# Nanobody substitutions against an Acetobacteraceae metal-binding protein

The target is a metal-binding protein from Acetobacteraceae.

Target sequence: MPASVTHSASPPTSPPAAAEGPVLHVCTTCRRGGPAMENPPGAQLLDRLQTVLDASPQPITLRPVACLAACDRGCTAAIAMPNRWTWLLGHLGPEKAEDLLAYAKLYAASAKGTVMPSRRPASLSDMILGRVPAAKQEPS

Starting nanobody, numbered sequentially along the chain: QVQLVESGGGLVQPGRSLRLSCAASGYPLSYLSLAWYRQAPGKQRELVASIRVNGAANYADSVKGRFTISRDNGKNTVYLQMNSLKPEDTAVYYCNVKHTEYWGQGTQVTVSS

In silico complex, binder last:
């Protein structure tokens, strides 16, 4: 009995070709150790990323998230791509959005997702909090 | 996972108004910039309006002065108020969290006599 039921609930038009680039998870609730506020620095970072991408498109998918469990080292993000290391990033802020996107290009161009520290934008020198290897794909 | 559902489309006469709604679930809209896009048959999808986290709005030239994007974070909903509708506004309207994979299913707007 085929389990492949109809799932044609996809958007009527093609989604953007974002599957070609990395996914950048962005913690939007991050306060950088500050007080609760209506527009926290993490949400500001996402807004700046969206604005820079509007002006200078590149292959990347943003993914807002509520928490990456490292907000006291914020702002935080995580970058992932198939067959590449996933990196947990911290010490970010809205002012670093352009440099973060420049880093994401270098990450995507690296077969393993490793970027030599000397090639990273200088503003991001302390961003690396950790890494994990690419997750094993579930057999289908 | 953000799920977006558009509503409020329909058939209206030129010069009339409609208000579209984009209701979100699975994530608070208060942290997101959203956009309305539209696509007429045989044409490329085009940006209509966007709204930033701080409430700042941007509009395509073809709709400035007629359309207003707004957000109600308490209802987790973004709106597109469309006034002085013209036949060229006929399209399927979609909402999207900008530069993400999250799109609504679309709602049809048809402006004709």

All structures and outcomes here are a computer model's predictions, and none is a laboratory measurement.

## CDR2 and CDR3 along the target helix

What does K98L do? In the nanobody's CDR3, K98 forms a salt bridge with target D54, packs against Q50 and hydrogen-bonds to it through the backbone.

Result: Predicted binding is weaker, so the starting design remains the parent. Leucine keeps both Q50 contacts but cannot pair with an acid. Binder R52 picks up a bridge to D54, apparently without making up for the lost lysine.

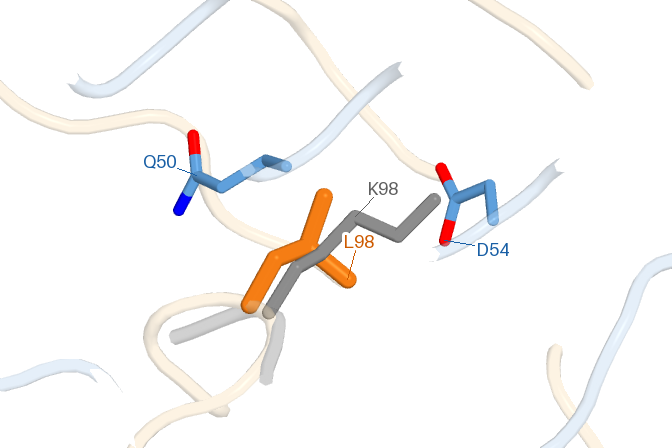
K98L beside target Q50 and D54, with the old side chain gray, the new one orange and target residues blue. Each close-up shows one of several predicted models, with close polar atoms joined by dashes; some don't hold up in repeat predictions, and the text doesn't count them.

How does V53T fare? This CDR2 valine only grazes target N39, A43 and D47.

Result: The substitution is predicted to be tolerated, with no real gain, and the parent stays. Threonine is about valine's size and merely brushes D47, so its hydroxyl seems to add little.

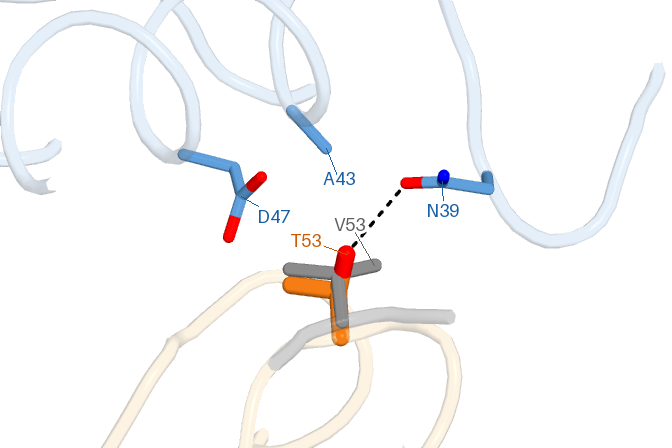
V53T near target N39, A43 and D47.

What about V53N, which puts an amide in that same loose spot?

Result: This mutant is expected to be a stronger binder and becomes the parent. N53 packs against target D47, although binder Y31, R52 and K98 each lose a packing contact. An unbranched polar side chain may suit this polar surface, but the contacts do not fully explain the gain.

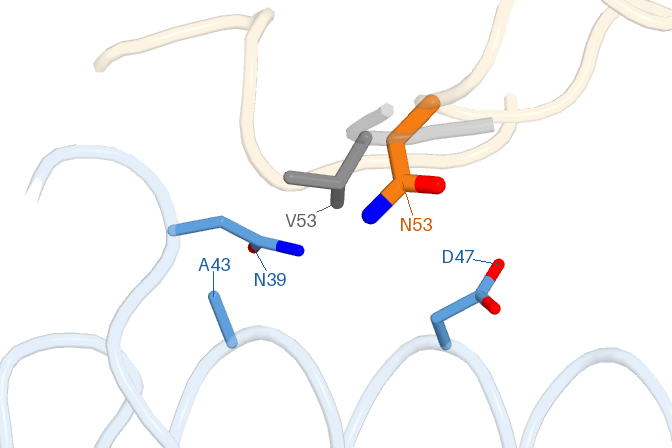
V53N near target N39, A43 and D47.

What happens with R52Y and K98R together? R52 in CDR2 forms a salt bridge with target D47, as K98 does with D54.

Result: The predicted effect is negative, and the parent is unchanged. The nanobody shifts, with R98 preserving lysine's contacts while Y52 only skims D54. Losing the D47 bridge is a plausible cause, though the substitutions are not tested separately.

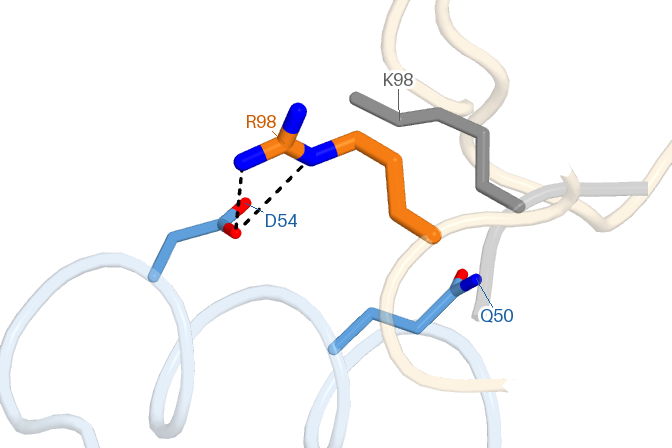
K98R beside target Q50 and D54.

## CDR1 and CDR3 at the target strand

How does the interface respond to L32M with K98Y? L32 in CDR1 rests against P64 on the target strand, and K98 holds Q50 and D54.

Result: The pair is predicted to be severely damaging and is dropped. No reliable binding arrangement emerges. Tyrosine cannot supply lysine's charge, but methionine may share the blame.

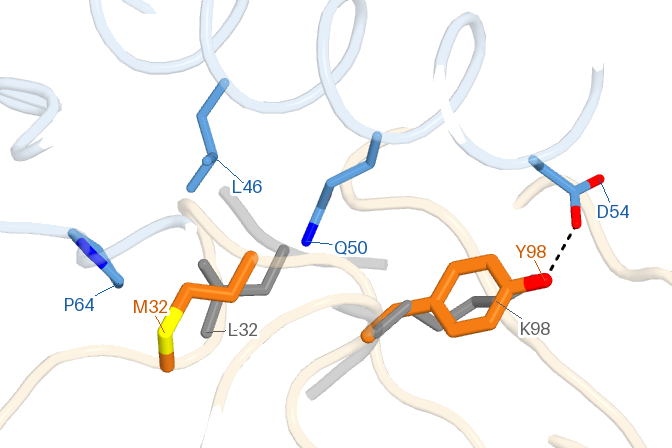
K98Y and L32M with target L46, Q50, D54 and P64.

What follows from T100I? This CDR3 threonine packs against target L62.

Result: Predicted binding is much weaker, so T100 stays. Isoleucine makes only glancing contact with target T61 and L62, while binder S33 gains a hydrogen bond to D47. The larger side chain may fit poorly against the strand, though these small changes hardly explain so large a loss.

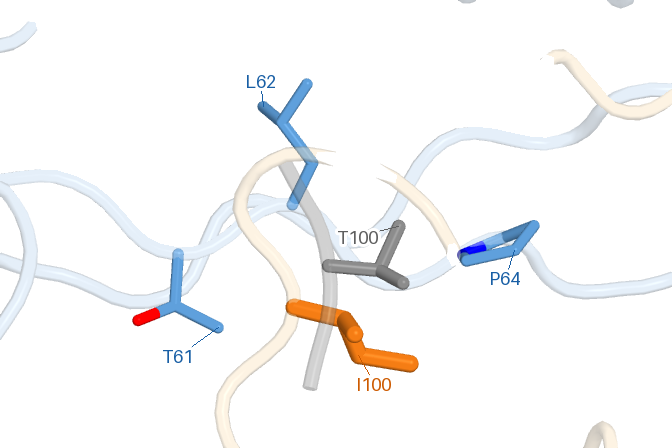
T100I beside target T61, L62 and P64.

## CDR1 and CDR2 at the target's loops and helix

What is the effect of Y31R? The CDR1 tyrosine lies against target T28, P40 and A43.

Result: The substitution is expected to reduce affinity and is not kept. Arginine retains only the A43 contact, while binder R52 gains a hydrogen bond to T51. A flexible, charged side chain probably covers this largely nonpolar patch less well.

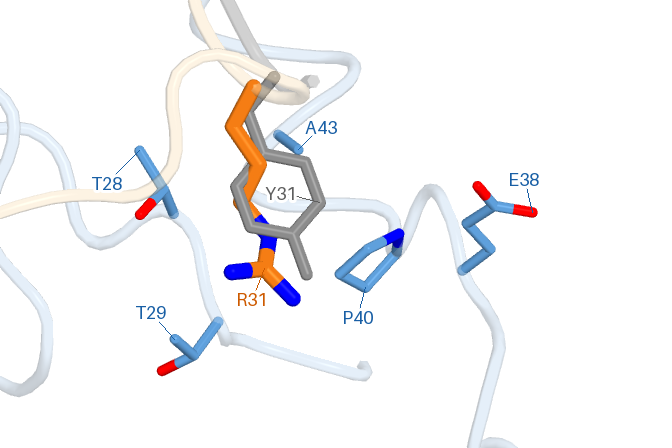
Y31R with target T28, T29, E38, P40 and A43.

How do Y31F and R52F fare together? One removes the hydroxyl from the ring on that patch, and the other replaces the arginine paired with target D47.

Result: This mutant is expected to be a far weaker binder, and the parent stands. The nanobody repositions, putting F31 against target E38 and N39 and F52 against D54. Both the original patch and the D47 bridge are lost, and either could matter.

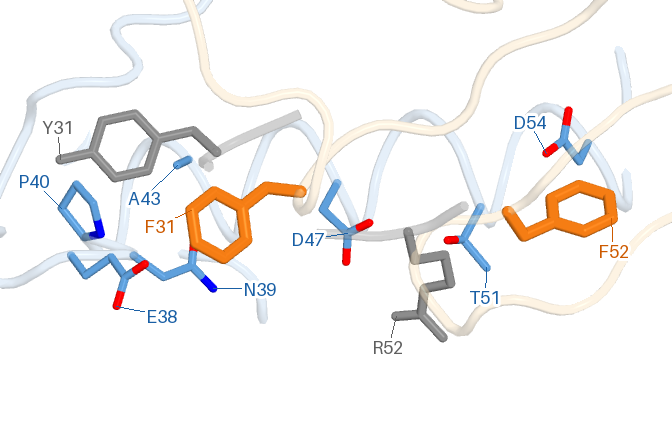
Y31F and R52F with target E38, N39, P40, A43, D47, T51 and D54.

What about S33A with R52Y? S33 in CDR1 hydrogen-bonds to target Q50 through both side chain and backbone, while R52 pairs with D47.

Result: The predicted effect is negative, so neither is kept. In a shifted complex, A33 retains the backbone bond and packs against Q50, and Y52 packs against and hydrogen-bonds to D54. All three mutants with a ring at 52 move and lose ground, which suggests that R52 helps position the nanobody, though each carries a second substitution.

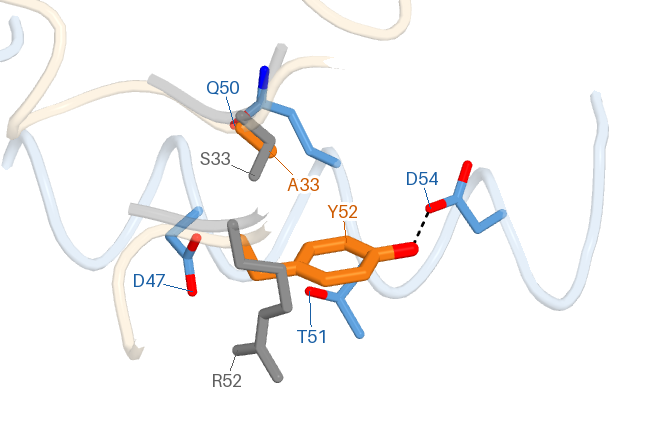
S33A and R52Y with target D47, Q50, T51 and D54.

## Contacts across the three CDRs

What do H99T and E101N do to CDR3? H99 packs against target Q50, L53 and L62, hydrogen-bonds to D54 and pairs backbone to backbone with L62. E101 forms a salt bridge with target R63.

Result: The combination is predicted to be highly damaging and is discarded. The model cannot place the nanobody with confidence. Removing both a ring that spans helix and strand and a charge pair plausibly leaves CDR3 with too little grip.

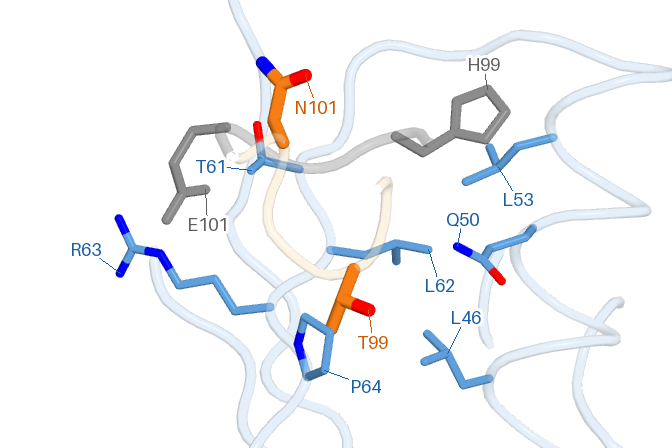
H99T and E101N, overlaid on the parent's pose, with target L46, Q50, L53, T61, L62, R63 and P64.

How does CDR2 take N53T with G55D? N53 packs against target D47, whereas G55 has no consistent partner.

Result: Predicted binding is weaker, and the parent is retained. T53 packs against D47 and even hydrogen-bonds to it, while D55 still finds no steady contact. The loss fits threonine's earlier showing, level with valine, but an added acid near an acidic helix could also contribute.

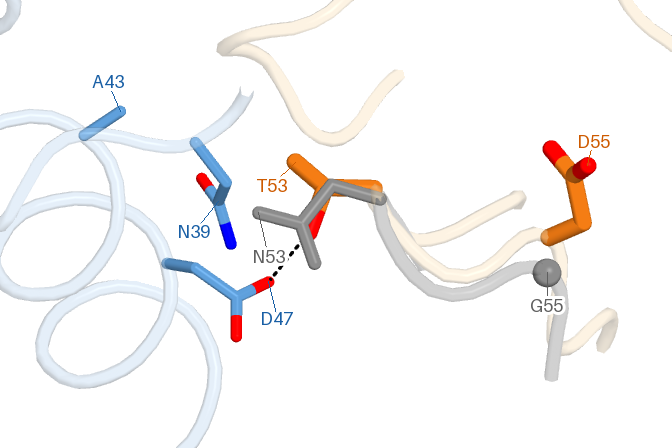
N53T and G55D with target N39, A43 and D47.

What comes of L32K with V97P? L32 sits against target P64, and V97 in CDR3 lightly touches Q50.

Result: The pair is expected to reduce affinity sharply and is set aside. No dependable complex is predicted. Lysine brings charge to a nonpolar contact and proline restricts the backbone entering CDR3, so either could be responsible.

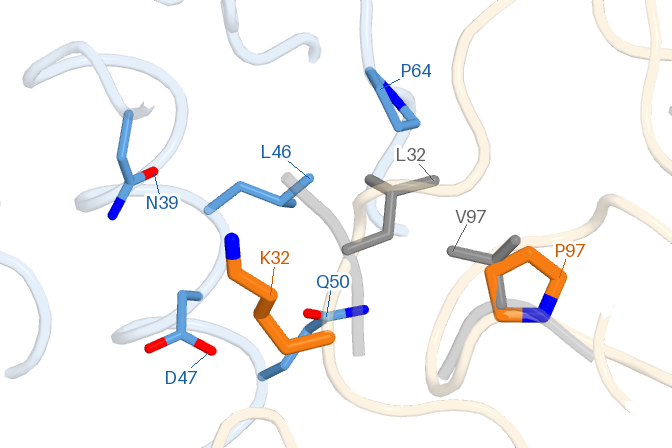
L32K and V97P with target N39, L46, D47, Q50 and P64.

What happens with Y27F and R52K? Y27 in CDR1 packs against target T28, P64, V65 and A66, and hydrogen-bonds to T28 and the V65 backbone. R52 bridges to D47.

Result: This mutant is expected to be a weaker binder, leaving the parent in place. Without a hydroxyl, F27 loses both hydrogen bonds and touches only T28 and P64. K52 hydrogen-bonds to target T51 instead of pairing with D47. Both conservative substitutions give up specific polar contacts, and their shares of the loss are unknown.

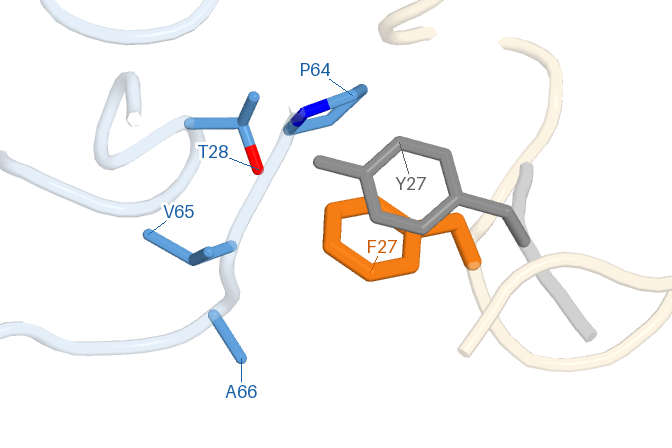
Y27F with target T28, P64, V65 and A66.

How do K98N and H99Y fare? These CDR3 neighbors both engage target Q50 and D54, and H99 also reaches L53 and L62.

Result: The predicted effect is strongly negative, and both are rejected. The nanobody has no convincing placement. Asparagine lacks the charge for D54, and tyrosine may be too large for histidine's site.

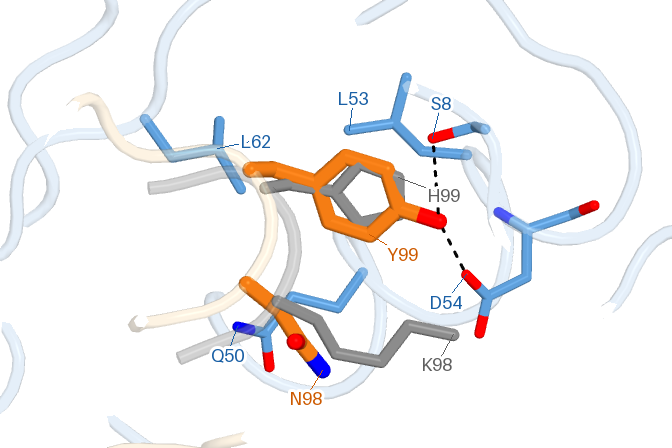
H99Y and K98N with target S8, Q50, L53, D54 and L62.

## CDR1 beside target P40 and Q50

What do Y31L and S33G do together? Y31 covers target T28, P40 and A43, and S33 makes two hydrogen bonds to Q50.

Result: The pair is predicted to be highly advantageous, and this mutant becomes the parent. L31 keeps all three packing partners, and G33 keeps the backbone bond. Binder N53 trades its D47 packing for hydrogen bonds to target N39 and the A43 backbone, while K98 again packs against Q50. A trimmer CDR1 may let its neighbors settle more favorably, but neither substitution can be credited alone.

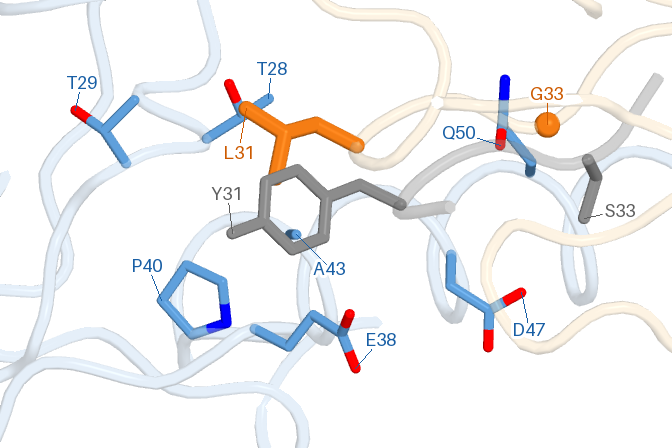
Y31L and S33G with target T28, T29, E38, P40, A43, D47 and Q50.

What about L31F, which returns a ring to the position touching target T28, P40 and A43?

Result: The substitution is predicted to be tolerated, with no clear advantage, so L31 stays. F31 adds a contact with target T29, but the nanobody shifts and N53 loses its bond to the A43 backbone. These changes may cancel out. Phenylalanine is evidently acceptable here, hinting that the earlier Y31F mutant suffered from R52F or from its different surroundings.

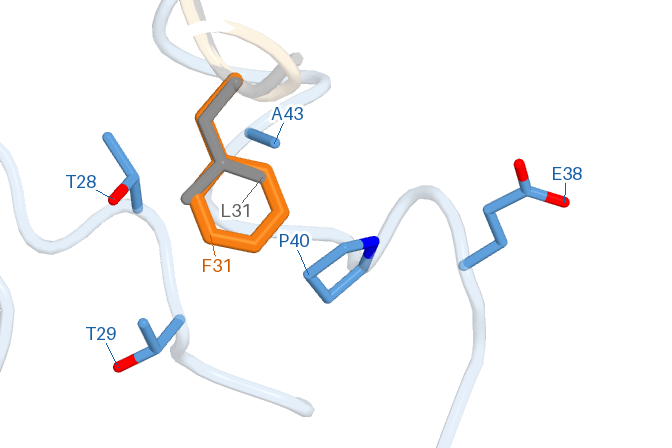
L31F with target T28, T29, E38, P40 and A43.

## What this target wants from a binder

The best design carries Y31L, S33G and V53N, and is predicted to bind much more strongly than the starting nanobody, with a confidently modelled interface.

Final sequence: QVQLVESGGGLVQPGRSLRLSCAASGYPLSLLGLAWYRQAPGKQRELVASIRNNGAANYADSVKGRFTISRDNGKNTVYLQMNSLKPEDTAVYYCNVKHTEYWGQGTQVTVSS

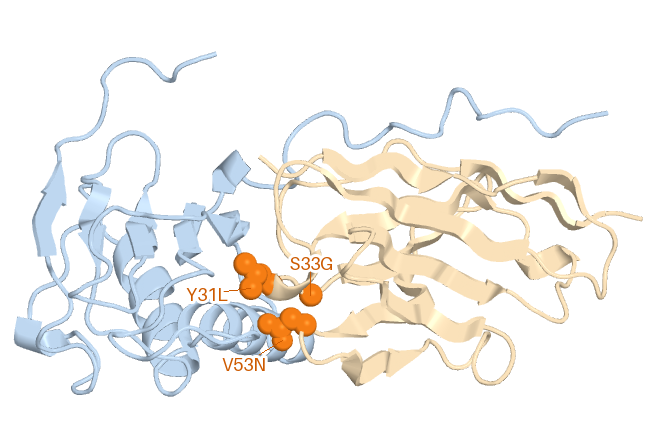
The final complex, with the target pale blue, the binder pale orange and side chains that differ from the start as orange spheres.

Along the helix, the predictions favor positive charges facing the target's acids: binder R52 for D47 and K98 for D54. They also favor asparagine at binder position 53, where it can hydrogen-bond to target N39 and the A43 backbone.

In CDR1, they favor a nonpolar leucine or phenylalanine at 31 on the target's T28, P40 and A43 patch, alongside glycine at 33, whose backbone suffices to engage Q50. Along the target strand, they support keeping binder Y27 with its hydroxyl, L32 against P64, H99 and the compact T100 against L62, and E101 opposite R63.

The single substitutions that the predictions argue against are leucine at 98, isoleucine at 100 and arginine at 31. Rings at 52 and replacements of Y27, L32, H99 or E101 also look risky, although that evidence comes only from double mutants.